# Mutations in a helical minibinder against a plant E2 enzyme

The starting design was a 68-residue minibinder that rested its second and third helices against a helix and a neighbouring loop of the target, an E2 ubiquitin-conjugating enzyme from a flowering plant (Magnoliopsida).

Target sequence: MTSSSAPSRKALSKIASNRLQKELVEWQVNPPAGFKHKVTDNLQRWIIEVNGAPGTLYANETFELQVDFPEHYPMEAPQVIFLPPAPLHPHIYSNGHICLDILYDSWSPAMTVSSVCISILSMLSSSTVKVCF

Starting design: MSSEYERRKRELRRRIKEFRRRFRRRRRRGGDRVMEIYFSILLSMLEDDDPDLDLIERFLDILEREVQ

Backbone model:
């Protein structure tokens, strides 16, 4: 007898759920400057409004990040992309994917969504050009 | 060991449940799913092995203010 079932979408592990709940509460109590979590009843996907920092190429612009949590967060990095329209930046693909090492090889379970967001805004703020990757 | 810690935990649990009761009474319809999620999170956090009572209380204070 072979298994023929379609793969089930995996819910968050208990560890991932507990970690995400704690981060959600920390965000409400101490939101990072320049960001707004648009909370919905789907806790496995965060939509975060990002305000371009003053004095940068992105001043007065607002973007949205979509964060998807894997089953074994925080042992695995979250998937983070910009929703359209994505900022024009040398390390951001036109489809919103972000070339930033902490989202891949340099991910650490000690990192949080807040620290990732701050790193992304830092990456945006350091650019001297508005061209896509 | 701290009996004050356990008393504070019990008081926070009572506050959360009373706030939830008041919220549900006023809202009558179950249309605020996010608030119900927040109640669930607050109660779950209190039952962790070493709950952060300061964080829980600050979150509860924010929620009570927003519902006013």
């Amino acid at each position: 007898m072979t298994s023929s079932s379609a793969p089930s979408r995996k819910a968050l592990s208990k560890i991932a759920s507990n970690r995400l709940q704690k981060e959600l509460v920390e965000w409400q109590v101490n939101p990072p400057a320049g960001f707004k979590h648009k909370v919905t009843d789907n806790l496995q996907r965060w939509i975060i409004e990002v305000n371009g920092a003053p004095g940068t190429l992105y001043a007065n612009e607002t973007f949205e990040l979509q964060v998807d949590f894997p089953e074994h967060y925080p042992m695995e990095a979250p998937q983070v992309i910009f929703l359209p329209p994505a900022p024009l930046h040398p390390h951001i693909y036109s489809n919103g994917h972000i070339c930033l090492d902490i989202l891949y090889d340099s991910w650490s379970p000690a990192m949080t969504v807040s620290s990732v967001c701050i790193s992304i805004l830092s990456m945006l703020s350091s650019s001297t050009v508005k061209v896509c990757f | 060991m701290s009996s004050e810690y356990e008393r504070r935990k019990r008081e926070l649990r009572r506050r959360i449940k009373e706030f939830r009761r008041r919220f549900r009474r006023r809202r009558r319809r179950g249309g605020d799913r996010v608030m119900e999620i927040y109640f669930s999170i607050l109660l779950s956090m209190l039952e962790d092995d070493d709950p952060d009572l300061d964080l829980i209380e600050r979150f509860l204070d924010i929620l009570e203010r927003e519902v006013q």

On binder helix 2, Arg33, Val34 and Ile37 lay along the target stretch from Val39 to Leu43, while Tyr38 reached both Val39 and Leu24. Binder Ile41 and Met45 met the target helix at Gln21 and Val25, respectively. From binder helix 3, Leu55, Arg58, Phe59 and Ile62 covered target Val25, Glu26, Gln28 and Val29.

However plausible, the structures and binding effects described here were all computed, and none was measured.

## 1. L55Q

Binder Leu55, which lay against target Val25, Glu26 and Val29, was changed to glutamine. Predicted affinity decreased sharply, and the binder could no longer be placed reliably on the target. A polar amide is probably a poor substitute for leucine's hydrocarbon branch beside two valines.

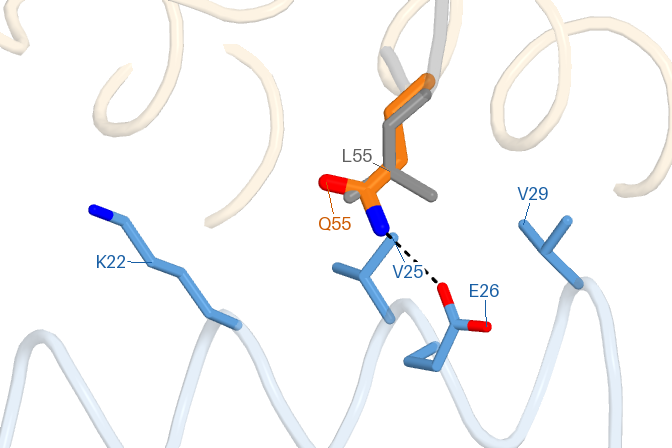
L55Q beside target Lys22, Val25, Glu26 and Val29, with the old side chain in gray, the new one in orange and target residues in blue. The close-ups each come from a single predicted structure, whose polar contacts are dashed; the text counts only contacts that most of the models share.

## 2. R33M+I37Y+L55F

Three binder contacts changed together: Arg33 had formed a salt bridge with target Asp41, Ile37 had touched Asp41 and Leu43, and Leu55 had covered Val25 and Val29. The predicted effect was strongly negative, with no dependable binding arrangement. The two new rings may have crowded sites that had held smaller aliphatic groups, and methionine could not keep the salt bridge.

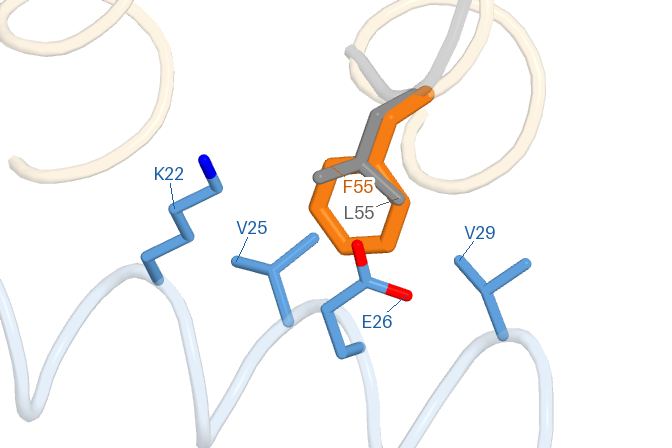
L55F overlaid on the earlier design's pose, near target Val25, Glu26 and Val29.

## 3. Y38F+L55W

Binder Tyr38, in contact with target Leu24 and Val39, lost its hydroxyl, while Leu55, over the valines of the target helix, became tryptophan. A large decrease in predicted affinity followed, and the binder's position became uncertain. The indole may have been too bulky, although a cost from the missing hydroxyl could not be excluded.

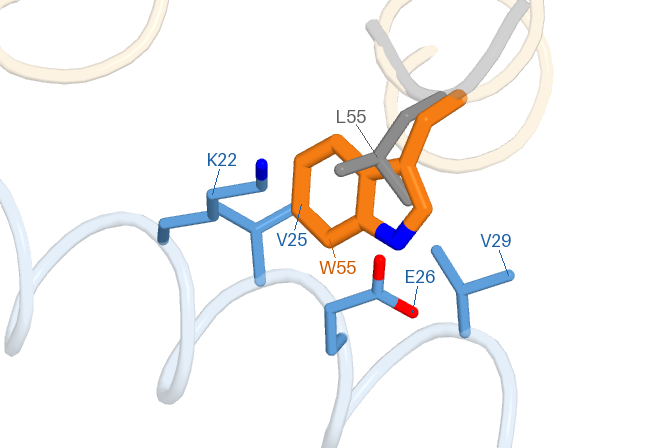
L55W superimposed on the earlier pose, with target Val25, Glu26 and Val29.

## 4. I37R

Arginine replaced Ile37 of binder helix 2, next to target Asp41 and Leu43. Predicted affinity decreased steeply, and no well-defined complex emerged. Although an acidic partner was nearby, the site appeared to favor nonpolar packing over a long, charged side chain that is costly to remove from water.

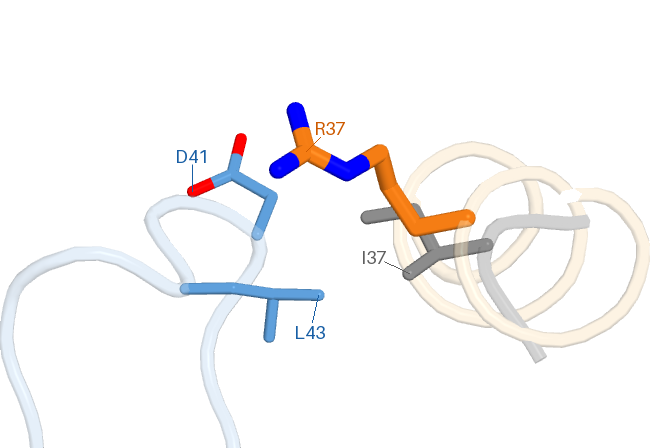
I37R next to target Asp41 and Leu43.

## 5. M1P+R33K+I62L

This trial altered binder Met1, which had no lasting target contact, Arg33, which paired with target Asp41, and Ile62, which touched target Val29. The predicted effect was positive, and the variant became the best design so far.

Pro1 stayed off the interface, Lys33 kept the salt bridge, and Leu62 lay against target Gln28. Elsewhere, binder Ser44 gained a hydrogen bond to target Gln21. The two conservative replacements may have let the helices settle more favorably, but no single mutation could be credited.

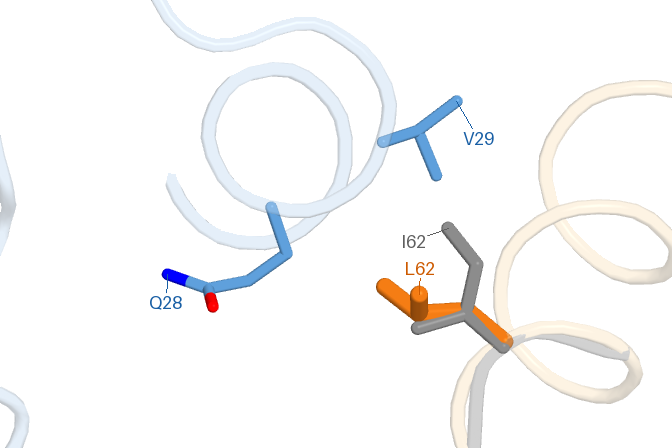
I62L alongside target Gln28 and Val29.

## 6. K33D+R58M

Binder Lys33, the partner of target Asp41, became aspartate, and Arg58, resting on target Val29, became methionine. Predicted affinity decreased relative to the best design so far. Met58 still reached Val29, whereas Asp33 made no consistent contact. Exchanging a salt bridge for two like charges was the likelier cause, though it was not tested alone.

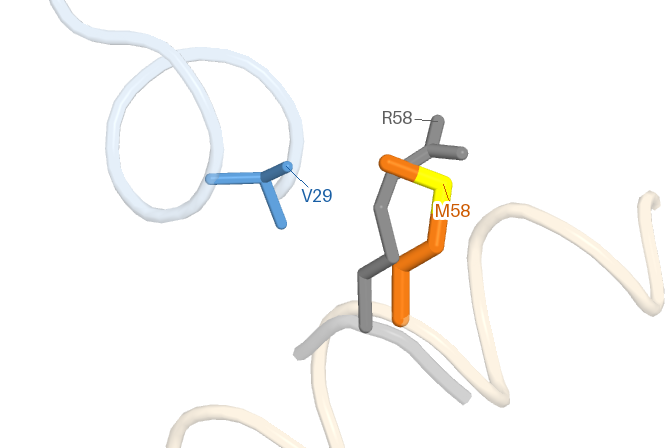
R58M beside target Val29.

## 7. I37N+S44A+F59Y

Before these mutations, binder Ile37 touched target Asp41 and Leu43, Ser44 was hydrogen-bonded to Gln21, and Phe59 covered Val25, Gln28 and Val29. The combination had a large negative predicted effect and left the binding mode unresolved. It added polar groups at two hydrophobic positions and removed a hydrogen-bonding hydroxyl, any of which could have contributed.

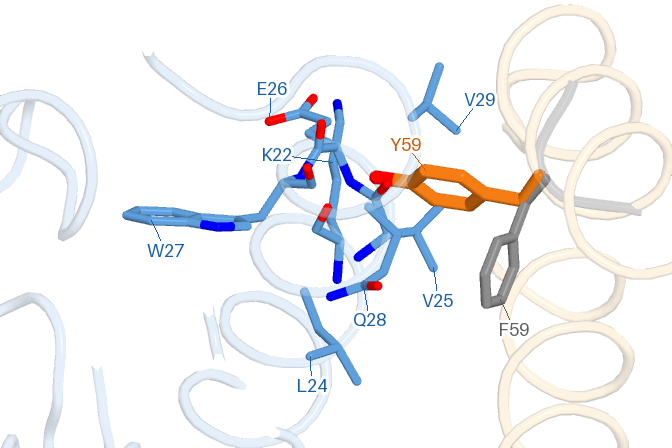
F59Y placed on the earlier pose, among target residues including Val25, Gln28 and Val29.

## 8. L42M

Leu42, on binder helix 2 but without a persistent target contact, was replaced by methionine. Predicted affinity increased, and the mutation was carried forward. Met42 did not engage the target either, so the contacts did not explain the gain. A change in the binder's own packing was one possibility.

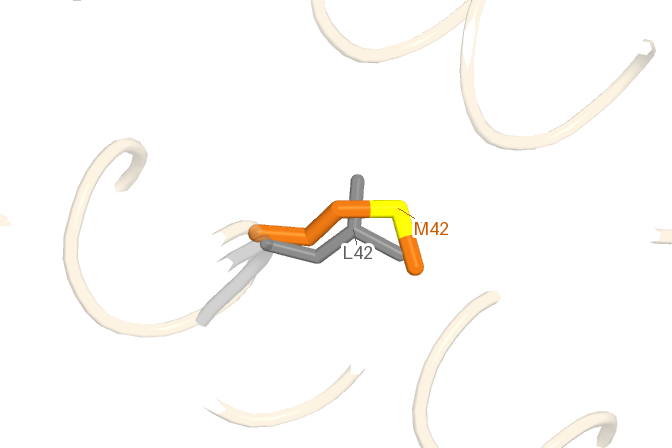
L42M, with no target residue close enough to be drawn.

## 9. V34A+Y38K+I41F

Three residues of binder helix 2 were mutated: Val34, against target Val39 and Thr40; Tyr38, against Val39; and Ile41, against Gln21. Predicted affinity decreased greatly, and the variant lacked a credible docked position. Alanine may have left a gap or phenylalanine may have crowded the target helix, but neither effect could be separated from that of the lysine.

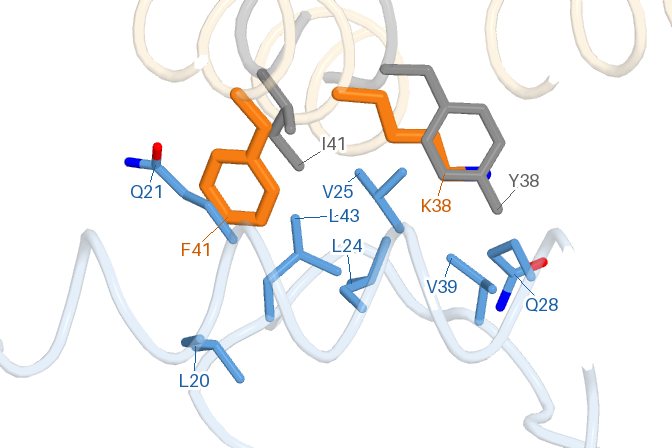
I41F and Y38K facing target residues including Gln21, Leu24, Val25 and Val39.

## 10. I37M+Y38K

Binder Ile37, beside target Asp41 and Leu43, became methionine, and Tyr38, beside target Val39, became lysine. The pair had a positive predicted effect, and both mutations entered the best design so far.

Met37 retained the contact with Asp41, while Lys38 only grazed Val39. These reduced contacts did not account for the gain, although flexible, uncharged methionine may have suited the target loop. Since Y38K was tolerated here, the loss in trial 9 probably involved V34A, I41F or that particular combination.

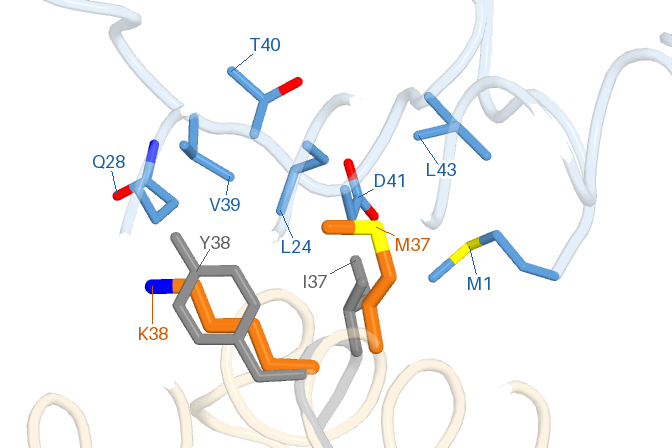
I37M and Y38K near target residues including Val39, Thr40, Asp41 and Leu43.

## 11. V34L+D48W+F59I

In the best design so far, binder Val34 touched target Thr40, the loop residue Asp48 formed a salt bridge with target Lys22, and Phe59 spanned target Val25, Gln28 and Val29. Mutating all three decreased predicted affinity markedly, and no trustworthy placement remained. Loss of the charge pair and of the broad phenyl surface were both plausible causes, as was the extra bulk at position 34.

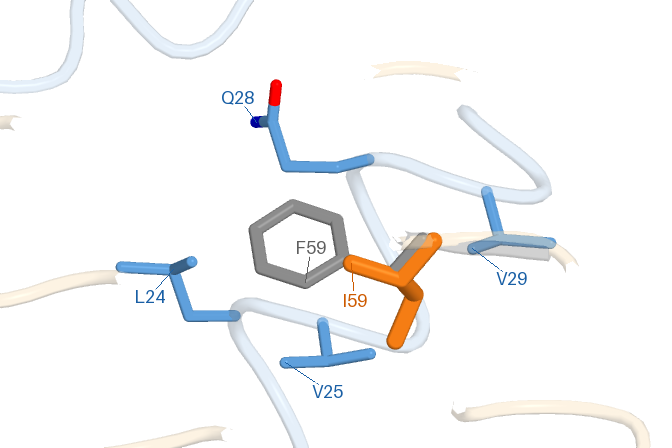
F59I overlaid on the earlier pose, with target Leu24, Val25, Gln28 and Val29.

## 12. K33H+L55S

Histidine replaced binder Lys33, which by now touched target Asp41 without a salt bridge, and serine replaced Leu55 over target Val25, Glu26 and Val29. The predicted effect was strongly negative, and the new contacts could not be established. Small, polar serine probably left the valines poorly covered, in line with trial 1, though histidine may have added to the loss.

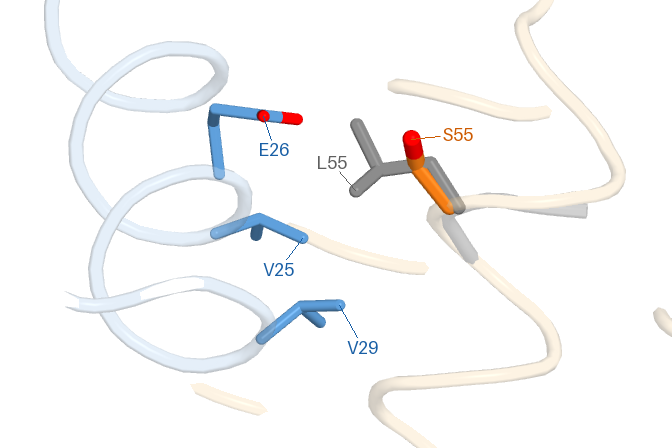
L55S set on the earlier pose, opposite target Val25, Glu26 and Val29.

## 13. M37K+R58L

Binder Met37, on target Asp41, was changed to lysine, and Arg58, on target Val29, to leucine. There was a large decrease in predicted affinity, with no settled orientation for the binder. The result echoed I37R and suggested again that positive charge was unsuitable at position 37, although R58L was not isolated.

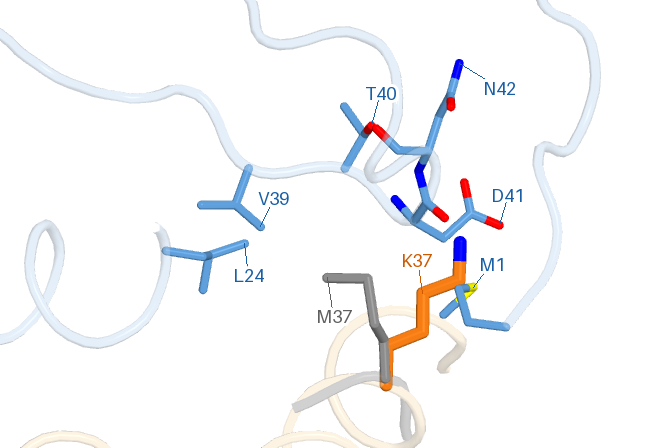
M37K superimposed on the earlier pose, near target Val39, Thr40, Asp41 and Asn42.

## 14. F59W+L62M

On binder helix 3, tryptophan replaced Phe59, which covered target Val25, Gln28 and Val29, and methionine replaced Leu62, which at this stage touched Val29. The predicted effect was negative. Both new side chains kept the same partners, so the contacts offered no clear explanation. The larger ring or the more flexible chain may have fitted the surface less closely.

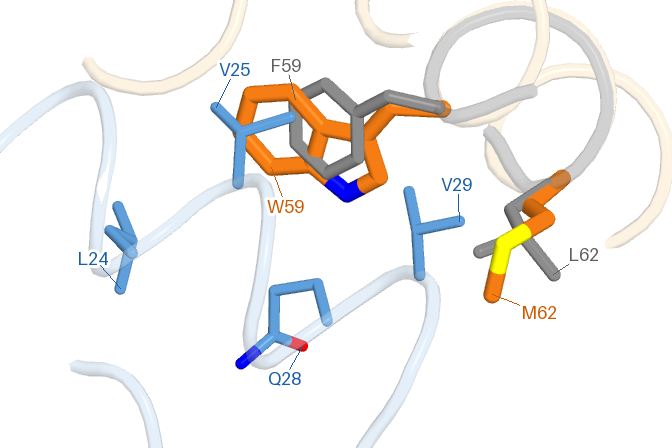
F59W and L62M against target Leu24, Val25, Gln28 and Val29.

## 15. M45K+D48E+L55K

Lysines replaced binder Met45, which touched target Lys22 and Val25, and Leu55, which covered Val25, Glu26 and Val29. Binder Asp48, paired with Lys22, was lengthened to glutamate. Predicted affinity decreased sharply, and the geometry of the complex was uncertain. Two charges over the hydrophobic valines probably cost more than the conservative exchange of acids.

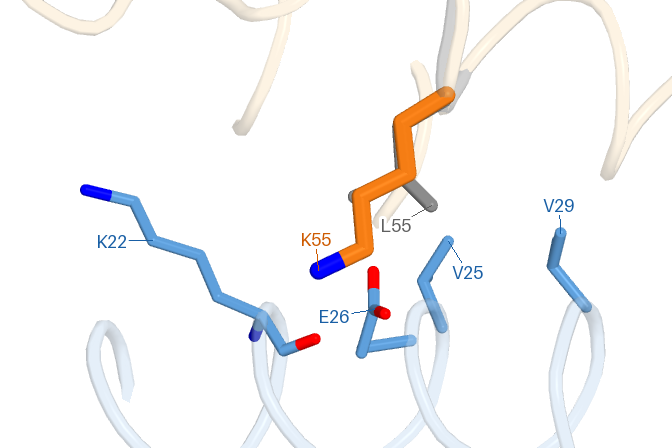
L55K placed on the earlier pose, beside target Lys22, Val25, Glu26 and Val29.

## 16. S3A

Ser3, on binder helix 1 and outside the interface, became alanine. Predicted affinity was essentially unchanged, and the mutation was not retained. Ala3 likewise made no regular target contact, which probably explained the neutral result.

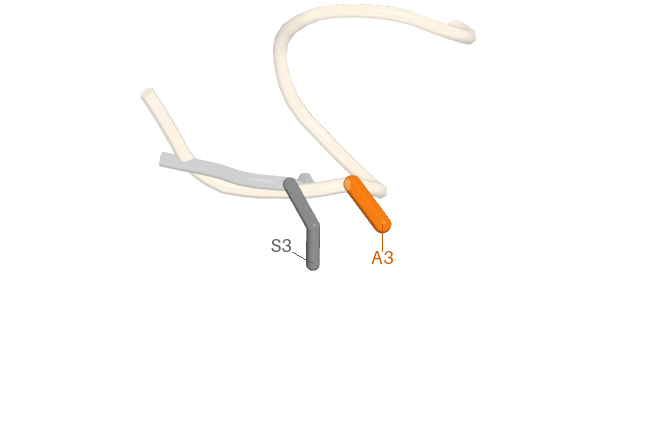
S3A, with no target residue near enough to appear.

## 17. K33Y+I41S

Binder Lys33, against target Asp41, became tyrosine, and binder Ile41, against target Gln21, became serine. The predicted effect was large and negative, and the interface could not be modelled with confidence. Serine may have been too short and polar to replace isoleucine's packing, or the tyrosine ring may have fitted poorly by the target loop.

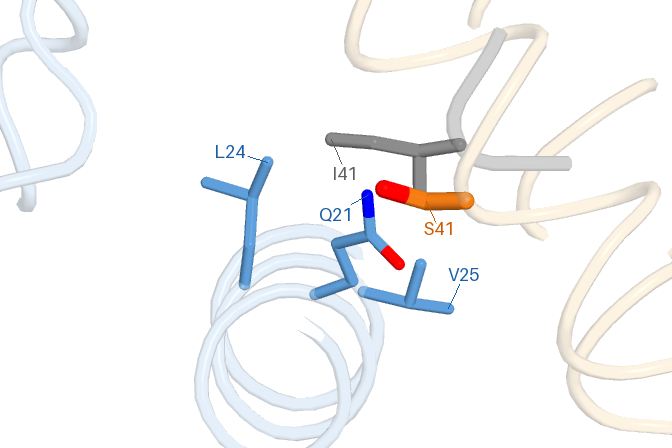
I41S facing target Gln21, Leu24 and Val25.

## 18. M45D+L55Y

Binder Met45 and Leu55, which shared target Val25 and also reached Lys22 and Val29, respectively, became aspartate and tyrosine. Predicted affinity decreased steeply, leaving no reliable bound structure. A carboxylate and a bulky phenol probably disrupted the nonpolar cover over Val25, whatever attraction the aspartate had for Lys22.

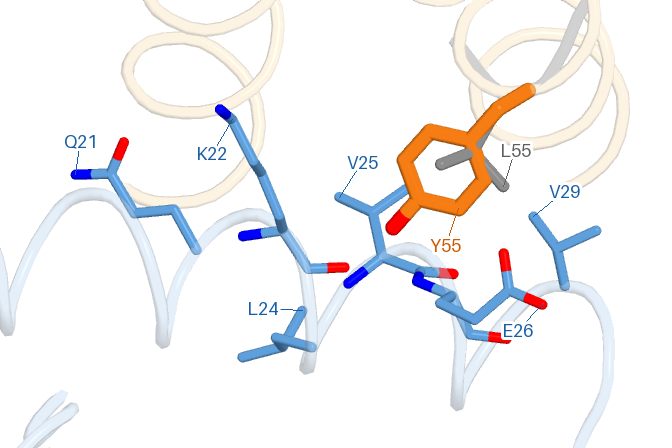
L55Y overlaid on the earlier pose, among target residues including Lys22, Val25, Glu26 and Val29.

## The final design and the target's preferences

The best design overall came from trial 10 and carried M1P+R33K+I37M+Y38K+L42M+I62L. Its predicted affinity was far above that of the starting design, and its interface was modelled with confidence.

Final design: PSSEYERRKRELRRRIKEFRRRFRRRRRRGGDKVMEMKFSIMLSMLEDDDPDLDLIERFLDLLEREVQ

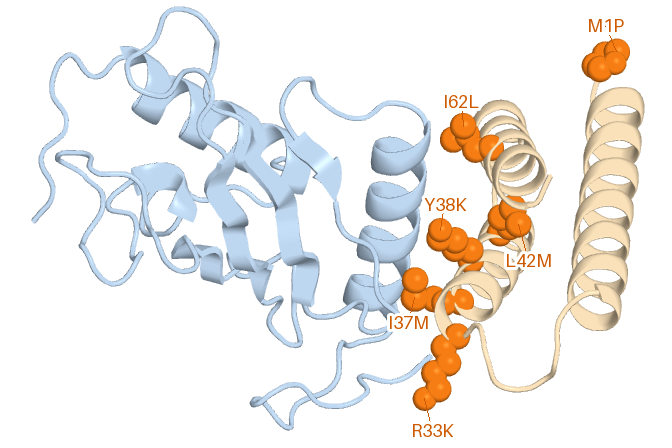
The whole final complex, with the target in pale blue, the binder in pale orange and the side chains that differ from the start as orange spheres.

The predictions favored hydrophobic cover over target Val25 and Val29, supplied by binder Met45, Leu55, Phe59 and Leu62, with Arg58 alongside. Leucine was the preferred residue at position 55. Every variant with a polar, charged or aromatic replacement there had much lower predicted affinity, although only glutamine was tested alone. Phenylalanine was preferred at position 59, on the evidence of combined mutations.

Along the target loop, the predictions favored valine at binder position 34, isoleucine or methionine at 37, and lysine or arginine at 33, near target Asp41. Binder Ile41 and the Ser44 hydroxyl engaged target Gln21, while the acidic Asp48 paired with target Lys22. Binder position 38 did not need an aromatic ring, at least alongside Met37.

The predictions argued most directly against a polar residue at binder position 55 and a positive charge at 37. More tentatively, they disfavored aromatic bulk at 55, charge at 45, an acid at 33, and a much larger or smaller side chain at 41.